Tuning an antibody against a Chroococcidiopsis zinc finger protein

The target was a zinc finger Ogr/Delta-type domain-containing protein from Chroococcidiopsis, or possibly one domain of it. The antibody Fv sat on two helical stretches and their adjoining loops, in the C-terminal part of the sequence.

Target sequence: MKQLFSSMTCCPYCGSPITLASAENIYGRKGFGRVWICTKYPDCDAYVGAHQNGSPKGSLANRQLREWRQAAHAAFDPVWQSGKMTRNAAYKWLSQQLGISKSQTHIAMFDLDRCRAVVELMQSYEKNEL

Starting antibody: VH: QVQLQESGPGLVKPSETLSLTCTVSGFSISFGSWHWVRQAPGKGLEWLGVIYGDGEADYNTPFTSRLTISVDTSKNQFSLKLSSVTAADTAVYYCARVGLFGFDHWGQGTLVTVSS VL: EIVLTQSPDFQSVTPKEKVTITCRASQSVYSLLHWYQQKPDQSPKLLIKHASKLASGIPSRFSGSGSGTDFTLTINSLEAEDAATYYCQQTYDDPDTFGQGTKLEIK

Co-folded model of the target and the binder:
């Protein structure tokens, strides 16, 4: 009987197997939980954080995509962190602006084009709301 | 500049399917969210549902069993089908686009009468 | 579902007077409430967005205020062309809902 676990999934960048590992492999310190990471790390630098139950928080991302996801979060999260609306209402709004269903509107799953769209949207939002 | 225009038959028989199309110009339907709203004669506005550029739709609760909204990105159009219509479905039907907040663009509206 | 209740249903007003229309939500919608003007045989037109921001091309005699559950549309110095039906809308939660409308007529 073959195992049904993570070694069956491939890195979207290099095709190597991915595995669940301690985040200390990236940060050099304990206390950051676990990640799904490409087995060719650091030559292939793709990883994504894991929930406590081991499920991935999003799709594997290289450094460029991780930086763009951070930029998208930095631009968008103040909409609901400021108290202007709840997190759910903010994501409903984001979904409507991007043309992506609410269930698909999760920044940790976004590719570069969607992250760039978030940043551009929030620049336009700030100009119109100022 | 964004423009929306409804088209379809103005008369539909009871128990049949009401079918309308909204043609969008000046903006790609692949982005944003696209809405149907109706207004019975002398009555207020009623939100029917939304379709996203990715083809997913959400419907107002009373319509979940009868309403289908679809998108055709190649024609830059989205459509409404409402099955099993009755006289209560007689209304002006509007398509609308959401801006940063609220519906900032509306079609002209088309009256659909359900009558024998 | 969030119910929006407007007041009054109907008002007959004299030009140049101040008109106030209210919208009350059955639960907090924060500031995700918008106002529309609809003239006879026309599509609705966005008037006020996000509780208080004037939509593009709308005269400054229109203003909106409120947050949470209680919202007000104000028309300072009413013009004859303002005869219309006014609707509030919330977009905080699904489904989007509208108030029942307030019809303004000119005396």
């Amino acid at each position: 009987m073959k195992q049904l676990f993570s070694s069956m999934t491939c890195c979207p960048y290099c095709g190597s197997p991915i595995t669940l590992a301690s985040a200390e492999n990236i940060y050099g310190r304990k206390g950051f939980g676990r990640v799904w990471i490409c087995t060719k790390y650091p030559d292939c630098d793709a990883y994504v954080g894991a929930h406590q139950n081991g499920s991935p928080k999003g799709s594997l991302a290289n450094r460029q995509l991780r930086e763009w996801r951070q930029a998208a979060h930095a631009a968008f999260d103040p909409v609901w962190q400021s108290g202007k609306m709840t997190r759910n209402a903010a994501y409903k709004w984001l979904s409507q602006q991007l043309g992506i269903s609410k269930s698909q509107t999760h920044i940790a799953m976004f590719d570069l084009d969607r992250c760039r769209a978030v940043v551009e949207l929030m620049q336009s939002y700030e100009k119109n709301e100022l | 500049q964004v423009q929306l225009q409804e088209s379809g038959p103005g008369l539909v028989k009871p128990s049949e399917t009401l079918s309308l199309t909204c043609t969008v110009s000046g903006f790609s339907i692949s982005f944003g969210s696209w809405h149907w709203v109706r207004q019975a004669p002398g009555k207020g506005l009623e939100w029917l549902g939304v379709i996203y550029g990715d083809g997913e739709a959400d419907y107002n609760t009373p319509f979940t069993s009868r309403l289908t909204i679809s998108v055709d990105t190649s024609k830059n159009q989205f459509s409404l089908k409402l099955s099993s219509v009755t006289a209560a479905d007689t209304a002006v039907y509007y398509c609308a686009r959401v801006g940063l907040f609220g519906f900032d663009h509306w079609g002209q509206g088309t009256l659909v009468t359900v009558s024998s | 579902e969030i119910v929006l209740t407007q007041s009054p249903d109907f008002q007959s007003v004299t030009p140049k007077e101040k008109v106030t229309i209210t919208c009350r939500a059955s639960q907090s919608v924060y500031s995700l409430l918008h106002w529309y003007q609809q003239k006879p045989d026309q599509s609705p037109k966005l008037l006020i967005k996000h509780a208080s921001k004037l939509a593009s091309g709308i005269p400054s005699r229109f203003s909106g205020s409120g947050s949470g559950t209680d919202f007000t549309l104000t028309i300072n110095s009413l013009e004859a062309e303002d005869a219309a039906t006014y609707y509030c809308q919330q977009t905080y939660d699904d489904p989007d809902t509208f108030g029942q409308g307030t019809k303004l007529e000119i005396k």

Every structure and binding effect described here was computed, not measured. Antibody residues carry H: or L: for the heavy or light chain and are numbered sequentially along each, while target residues have no prefix. A script chose the mutations, applying them to the baseline, the best design up to that point.

The first mutant was H:S33G/H:Y52W. H:S33 had hydrogen bonded to the backbone of Q96, and H:Y52 had rested against S95, Q96 and the loop from G99 to S101. For this variant, the predicted affinity declined sharply. No reliable bound structure emerged, so neither the missing serine side chain nor the bulkier ring could be singled out.

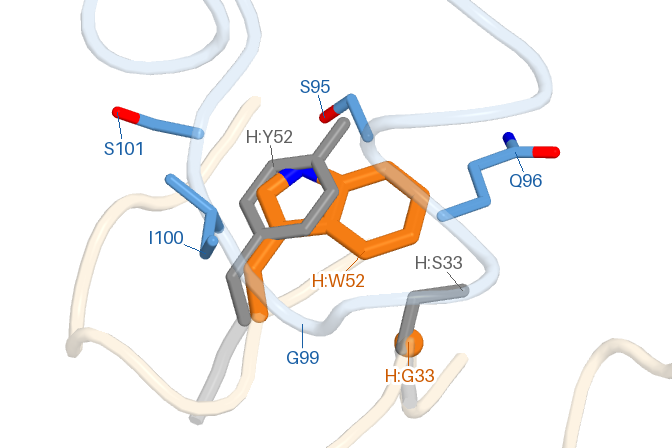
H:S33G/H:Y52W laid onto the earlier pose, with old side chains in gray, new ones in orange, and target residues S95, Q96, G99, I100 and S101 in blue. These views use one predicted model apiece and draw its polar contacts as dashes; the discussion ignores those that don't recur across predictions.

H:G53E/H:F101V replaced a glycine that shared a backbone hydrogen bond with G99 and a ring that lay against W93 and Y125. The model indicated severely impaired binding and could not place the antibody with confidence. Glutamate may have crowded the backbone contact, or valine may have covered too little of the aromatic patch.

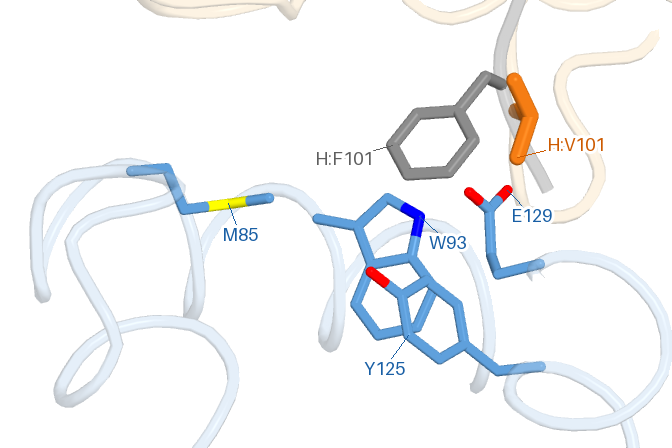
H:F101V laid onto the earlier pose, with M85, W93, Y125 and E129.

In the light chain, L:Y30I/L:D94Y changed a tyrosine touching M85 and T86 and an aspartate salt-bridged to K92. After these mutations, the antibody was expected to show a large loss in affinity. Its position was uncertain, and although removing a charge partner of K92 was a plausible cause, either mutation could have contributed.

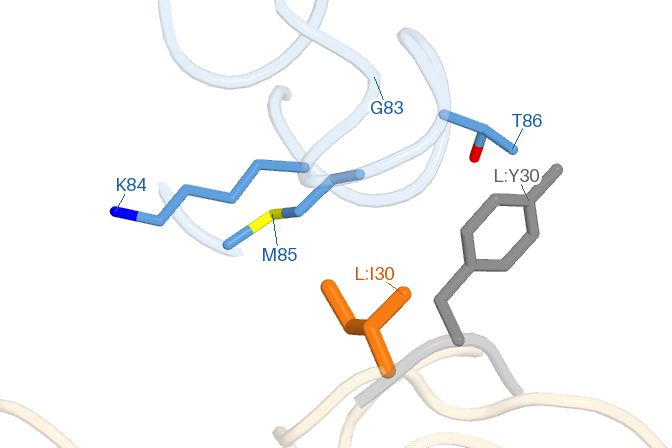
L:Y30I beside G83, K84, M85 and T86.

L:Y30F/L:D93P altered the same tyrosine along with an aspartate whose backbone hydrogen bonded to K92. The model said this greatly weakened the interface, and it offered no dependable pose. Phenylalanine lacks only the tyrosine hydroxyl, whereas proline restricts the backbone and might have reshaped the loop, but their effects were not separated.

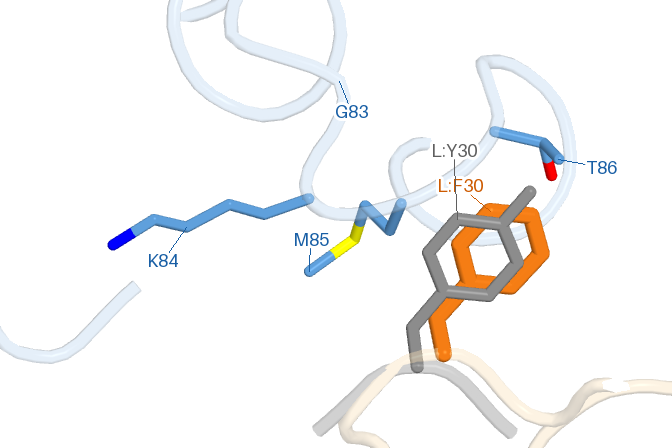
L:Y30F next to the target loop from G83 to T86.

L:T91W changed another residue that met K92 through its backbone. For this variant, the computed affinity fell steeply, and the binding arrangement was unresolved. Tryptophan was probably too large to fit while keeping that backbone in place.

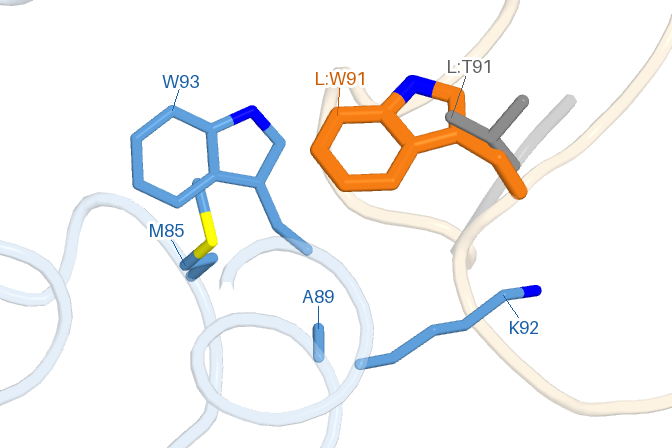
L:T91W with M85, A89, K92 and W93.

L:D93F returned to the aspartate with a backbone bond to K92, this time alone. The prediction was greatly impaired binding, with no trustworthy complex. The original contact did not explain this, since phenylalanine has the same backbone groups. Aspartate may have supported the loop's shape or its negative charge near K92, which would also fit the proline mutant.

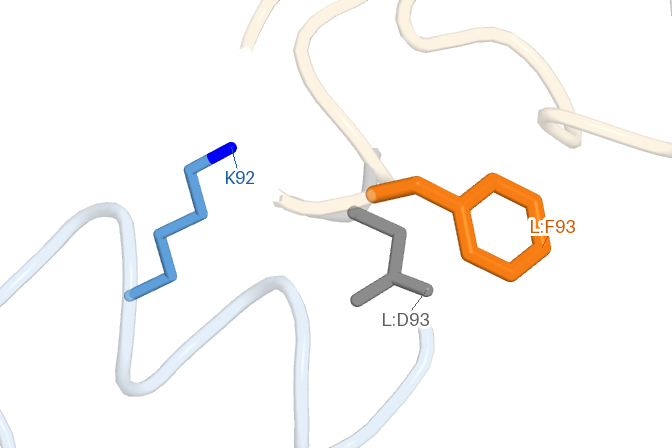
L:D93F and target residue K92.

L:L32Q replaced a leucine that leaned on M85. After this mutation, the antibody was predicted to lose affinity relative to the baseline. Glutamine still reached M85, but its polar amide was probably a poorer match for the greasy methionine.

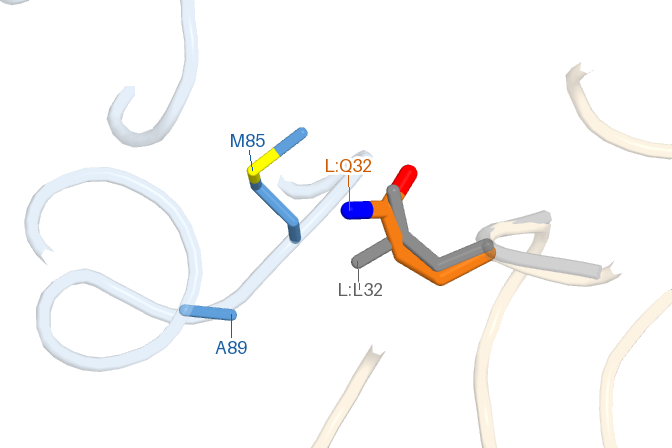
L:L32Q near M85 and A89.

H:Y52S/H:L100F changed the tyrosine lying across S95, Q96 and the G99 loop, plus a leucine that touched N128 and bonded to W93 through its backbone. According to the model, the interface became much weaker, and no pose was convincing. Losing the broad tyrosine contact could have been enough, so this said little about phenylalanine itself. The starting antibody remained the baseline.

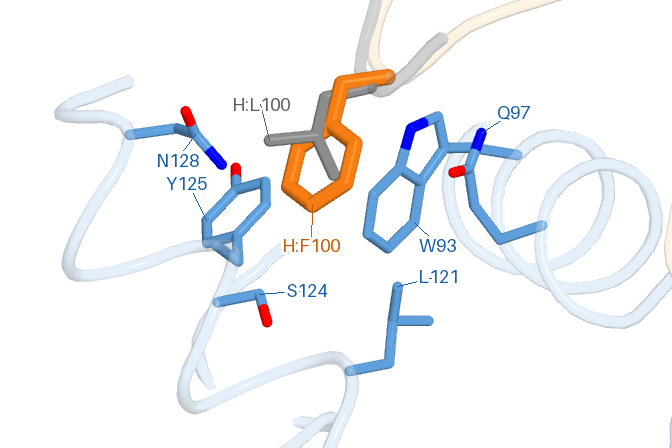
H:L100F among W93, Q97, L121, S124, Y125 and N128.

Next came H:F31K/H:D54E. H:F31 had only grazed L98 and G99, while H:D54 had touched I100 and hydrogen bonded to G99 and S101. For this variant, the predicted affinity improved, and it became the baseline. H:E54 kept those contacts and added a salt bridge to R114, presumably through its longer reach. H:K31 stayed at the fringe, and H:S33 lost its backbone-to-backbone bond with Q96. The salt bridge may have helped, though so might swapping a little-used hydrophobic ring for lysine.

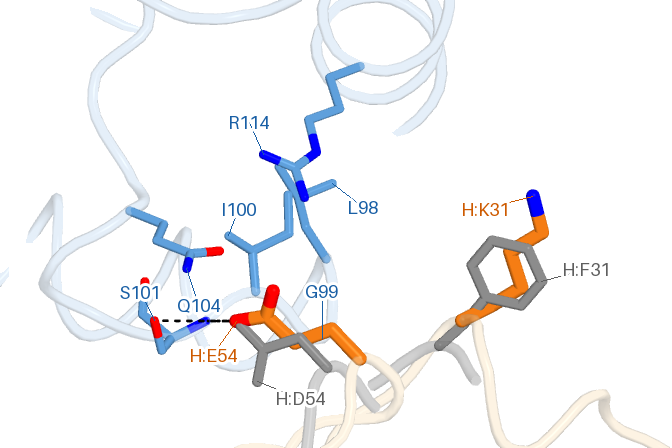
H:F31K/H:D54E with L98, G99, I100, S101, Q104 and R114.

H:Y52R replaced the tyrosine, which now covered Q96 and G99 to S101. The model returned strongly impaired binding. Arginine hydrogen bonded to S95 and the I100 backbone, but brought its positive charge close to K102. Elsewhere, H:E56 gained a bond to the K102 backbone, while L:K53 lost a salt bridge to E129 and L:D93 lost its bond to K92. Repulsion and the disturbed light chain contacts likely outweighed the new bonds.

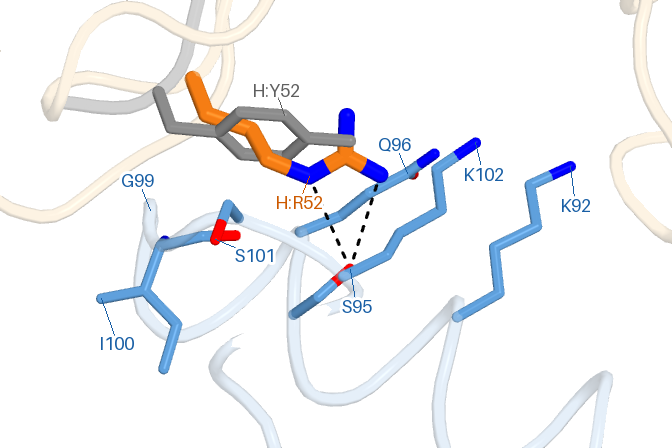
H:Y52R with S95, Q96 and the stretch from G99 to K102.

H:S33V/H:L100T changed the serine bonded to Q96 and the leucine then nestled against Y125 and N128. After these mutations, the expected affinity was below the baseline's. H:V33 touched Q96 and G99, while H:T100 touched E129 and made backbone bonds to W93 and Q97. However, H:G53 and H:E54 both lost their backbone bonds to G99. The branched valine may have nudged that loop away, although the threonine could also have been costly.

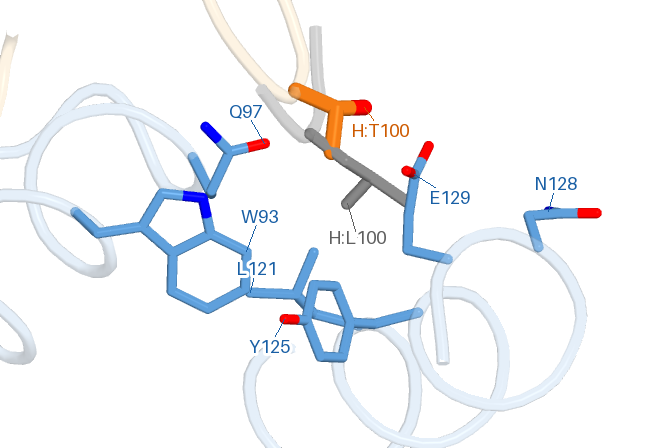
H:L100T with W93, Q97, L121, Y125, N128 and E129.

H:G32S/H:S33A altered a glycine that skimmed Q96 to G99 and the neighboring serine bonded to Q96. The model said the pair strengthened the interface, and both were carried forward. H:S32 made little contact, and H:A33 still sat against Q96. H:Y52 lost touch with Q96, but H:H35 gained a hydrogen bond to it, and the H:L100 backbone gained one to Q97. The benefit seemed to come from a resettling around these glutamines, which either mutation might have driven.

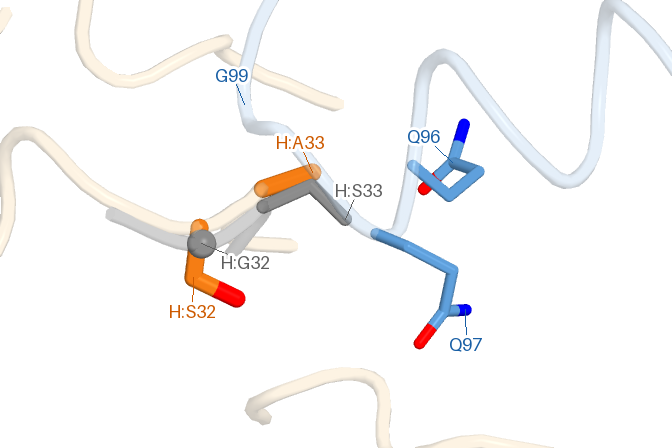
H:G32S/H:S33A beside Q96, Q97 and G99.

H:L100Y replaced the leucine, which now touched N128 and had backbone bonds to W93 and Q97. For this variant, the computed affinity rose, making it the baseline. Tyrosine kept the W93 bond, gave up the one to Q97, and settled against Y125 and E129. Meanwhile, L:K49 gained a salt bridge to E129, and L:K53 bonded to that residue's backbone. The ring probably suited the aromatic surface of Y125 and may have helped position E129 near the lysines.

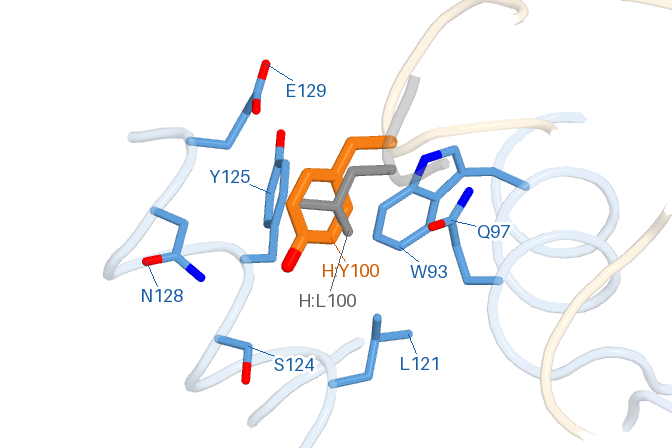
H:L100Y among W93, Q97, Y125, N128 and E129.

H:K31N/H:Y100A changed the lysine at the edge of Q97 to G99 and the tyrosine against Y125 and E129. The model pointed to impaired binding, so neither mutation was kept. H:N31 remained peripheral and H:A100 had the same partners as tyrosine, so the contact pattern did not explain the decline. Alanine may simply have buried less surface, though asparagine could have played a part.

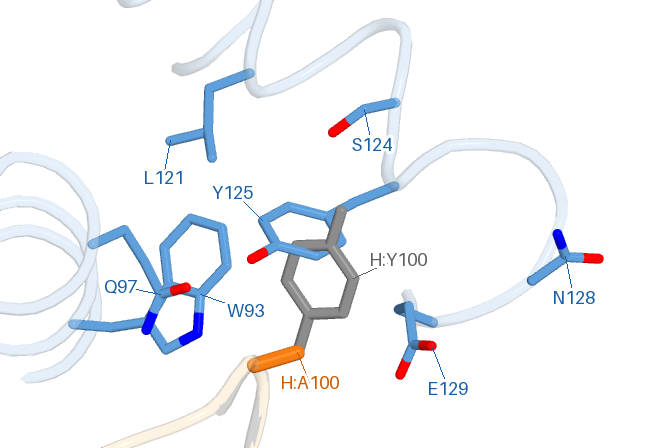
H:Y100A with W93, Q97, Y125, N128 and E129.

The best design overall carried H:F31K/H:G32S/H:S33A/H:D54E/H:L100Y and an unchanged light chain. It was predicted to bind far better than the start, with a confidently modelled interface.

Final antibody: VH: QVQLQESGPGLVKPSETLSLTCTVSGFSISKSAWHWVRQAPGKGLEWLGVIYGEGEADYNTPFTSRLTISVDTSKNQFSLKLSSVTAADTAVYYCARVGYFGFDHWGQGTLVTVSS VL: EIVLTQSPDFQSVTPKEKVTITCRASQSVYSLLHWYQQKPDQSPKLLIKHASKLASGIPSRFSGSGSGTDFTLTINSLEAEDAATYYCQQTYDDPDTFGQGTKLEIK

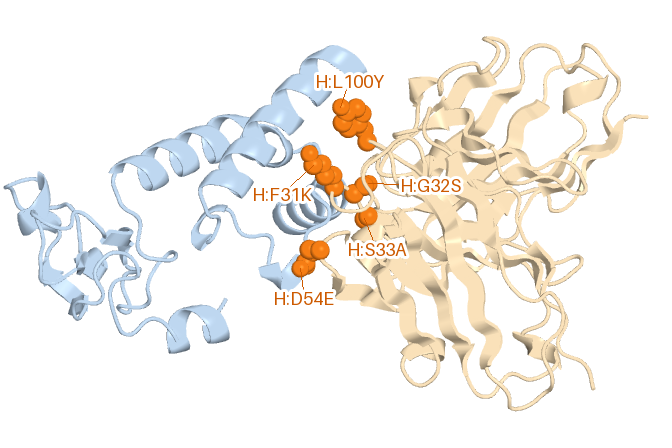
The whole final complex, with the target in pale blue, the antibody in pale orange, and side chains that differ from the start as orange spheres.

For this target, the predictions favored acidic side chains and backbone hydrogen bonds around K92. L:D94 and L:D96 supplied the salt bridges, and L:T91 and L:D93 the backbone contacts. Charges were matched elsewhere too, with H:D58 and L:D94 meeting K102, and L:K49 and L:K53 meeting E129. Hydrophobic L:L32 suited M85, while L:Y30 and L:Y92 covered the surface around T86.

In the heavy chain, the predictions favored aromatic rings at H:100 and H:101 against the W93 and Y125 patch, and a small alanine at H:33, introduced with H:S32, beside Q96. The G99 loop was held by H:Y52, H:G53 and an acidic residue at H:54. Glutamate there was favored together with H:K31, although its salt bridge to R114 was absent from the final model.

The clearest things to avoid, each predicted to weaken binding alone, were arginine at H:52 near K102, bulky aromatics at L:91 or L:93 near K92, and polar glutamine at L:32 against M85. Pairs that removed the ring at H:52, H:100 or H:101 were also disfavored, though the blame there could not be pinned on one mutation.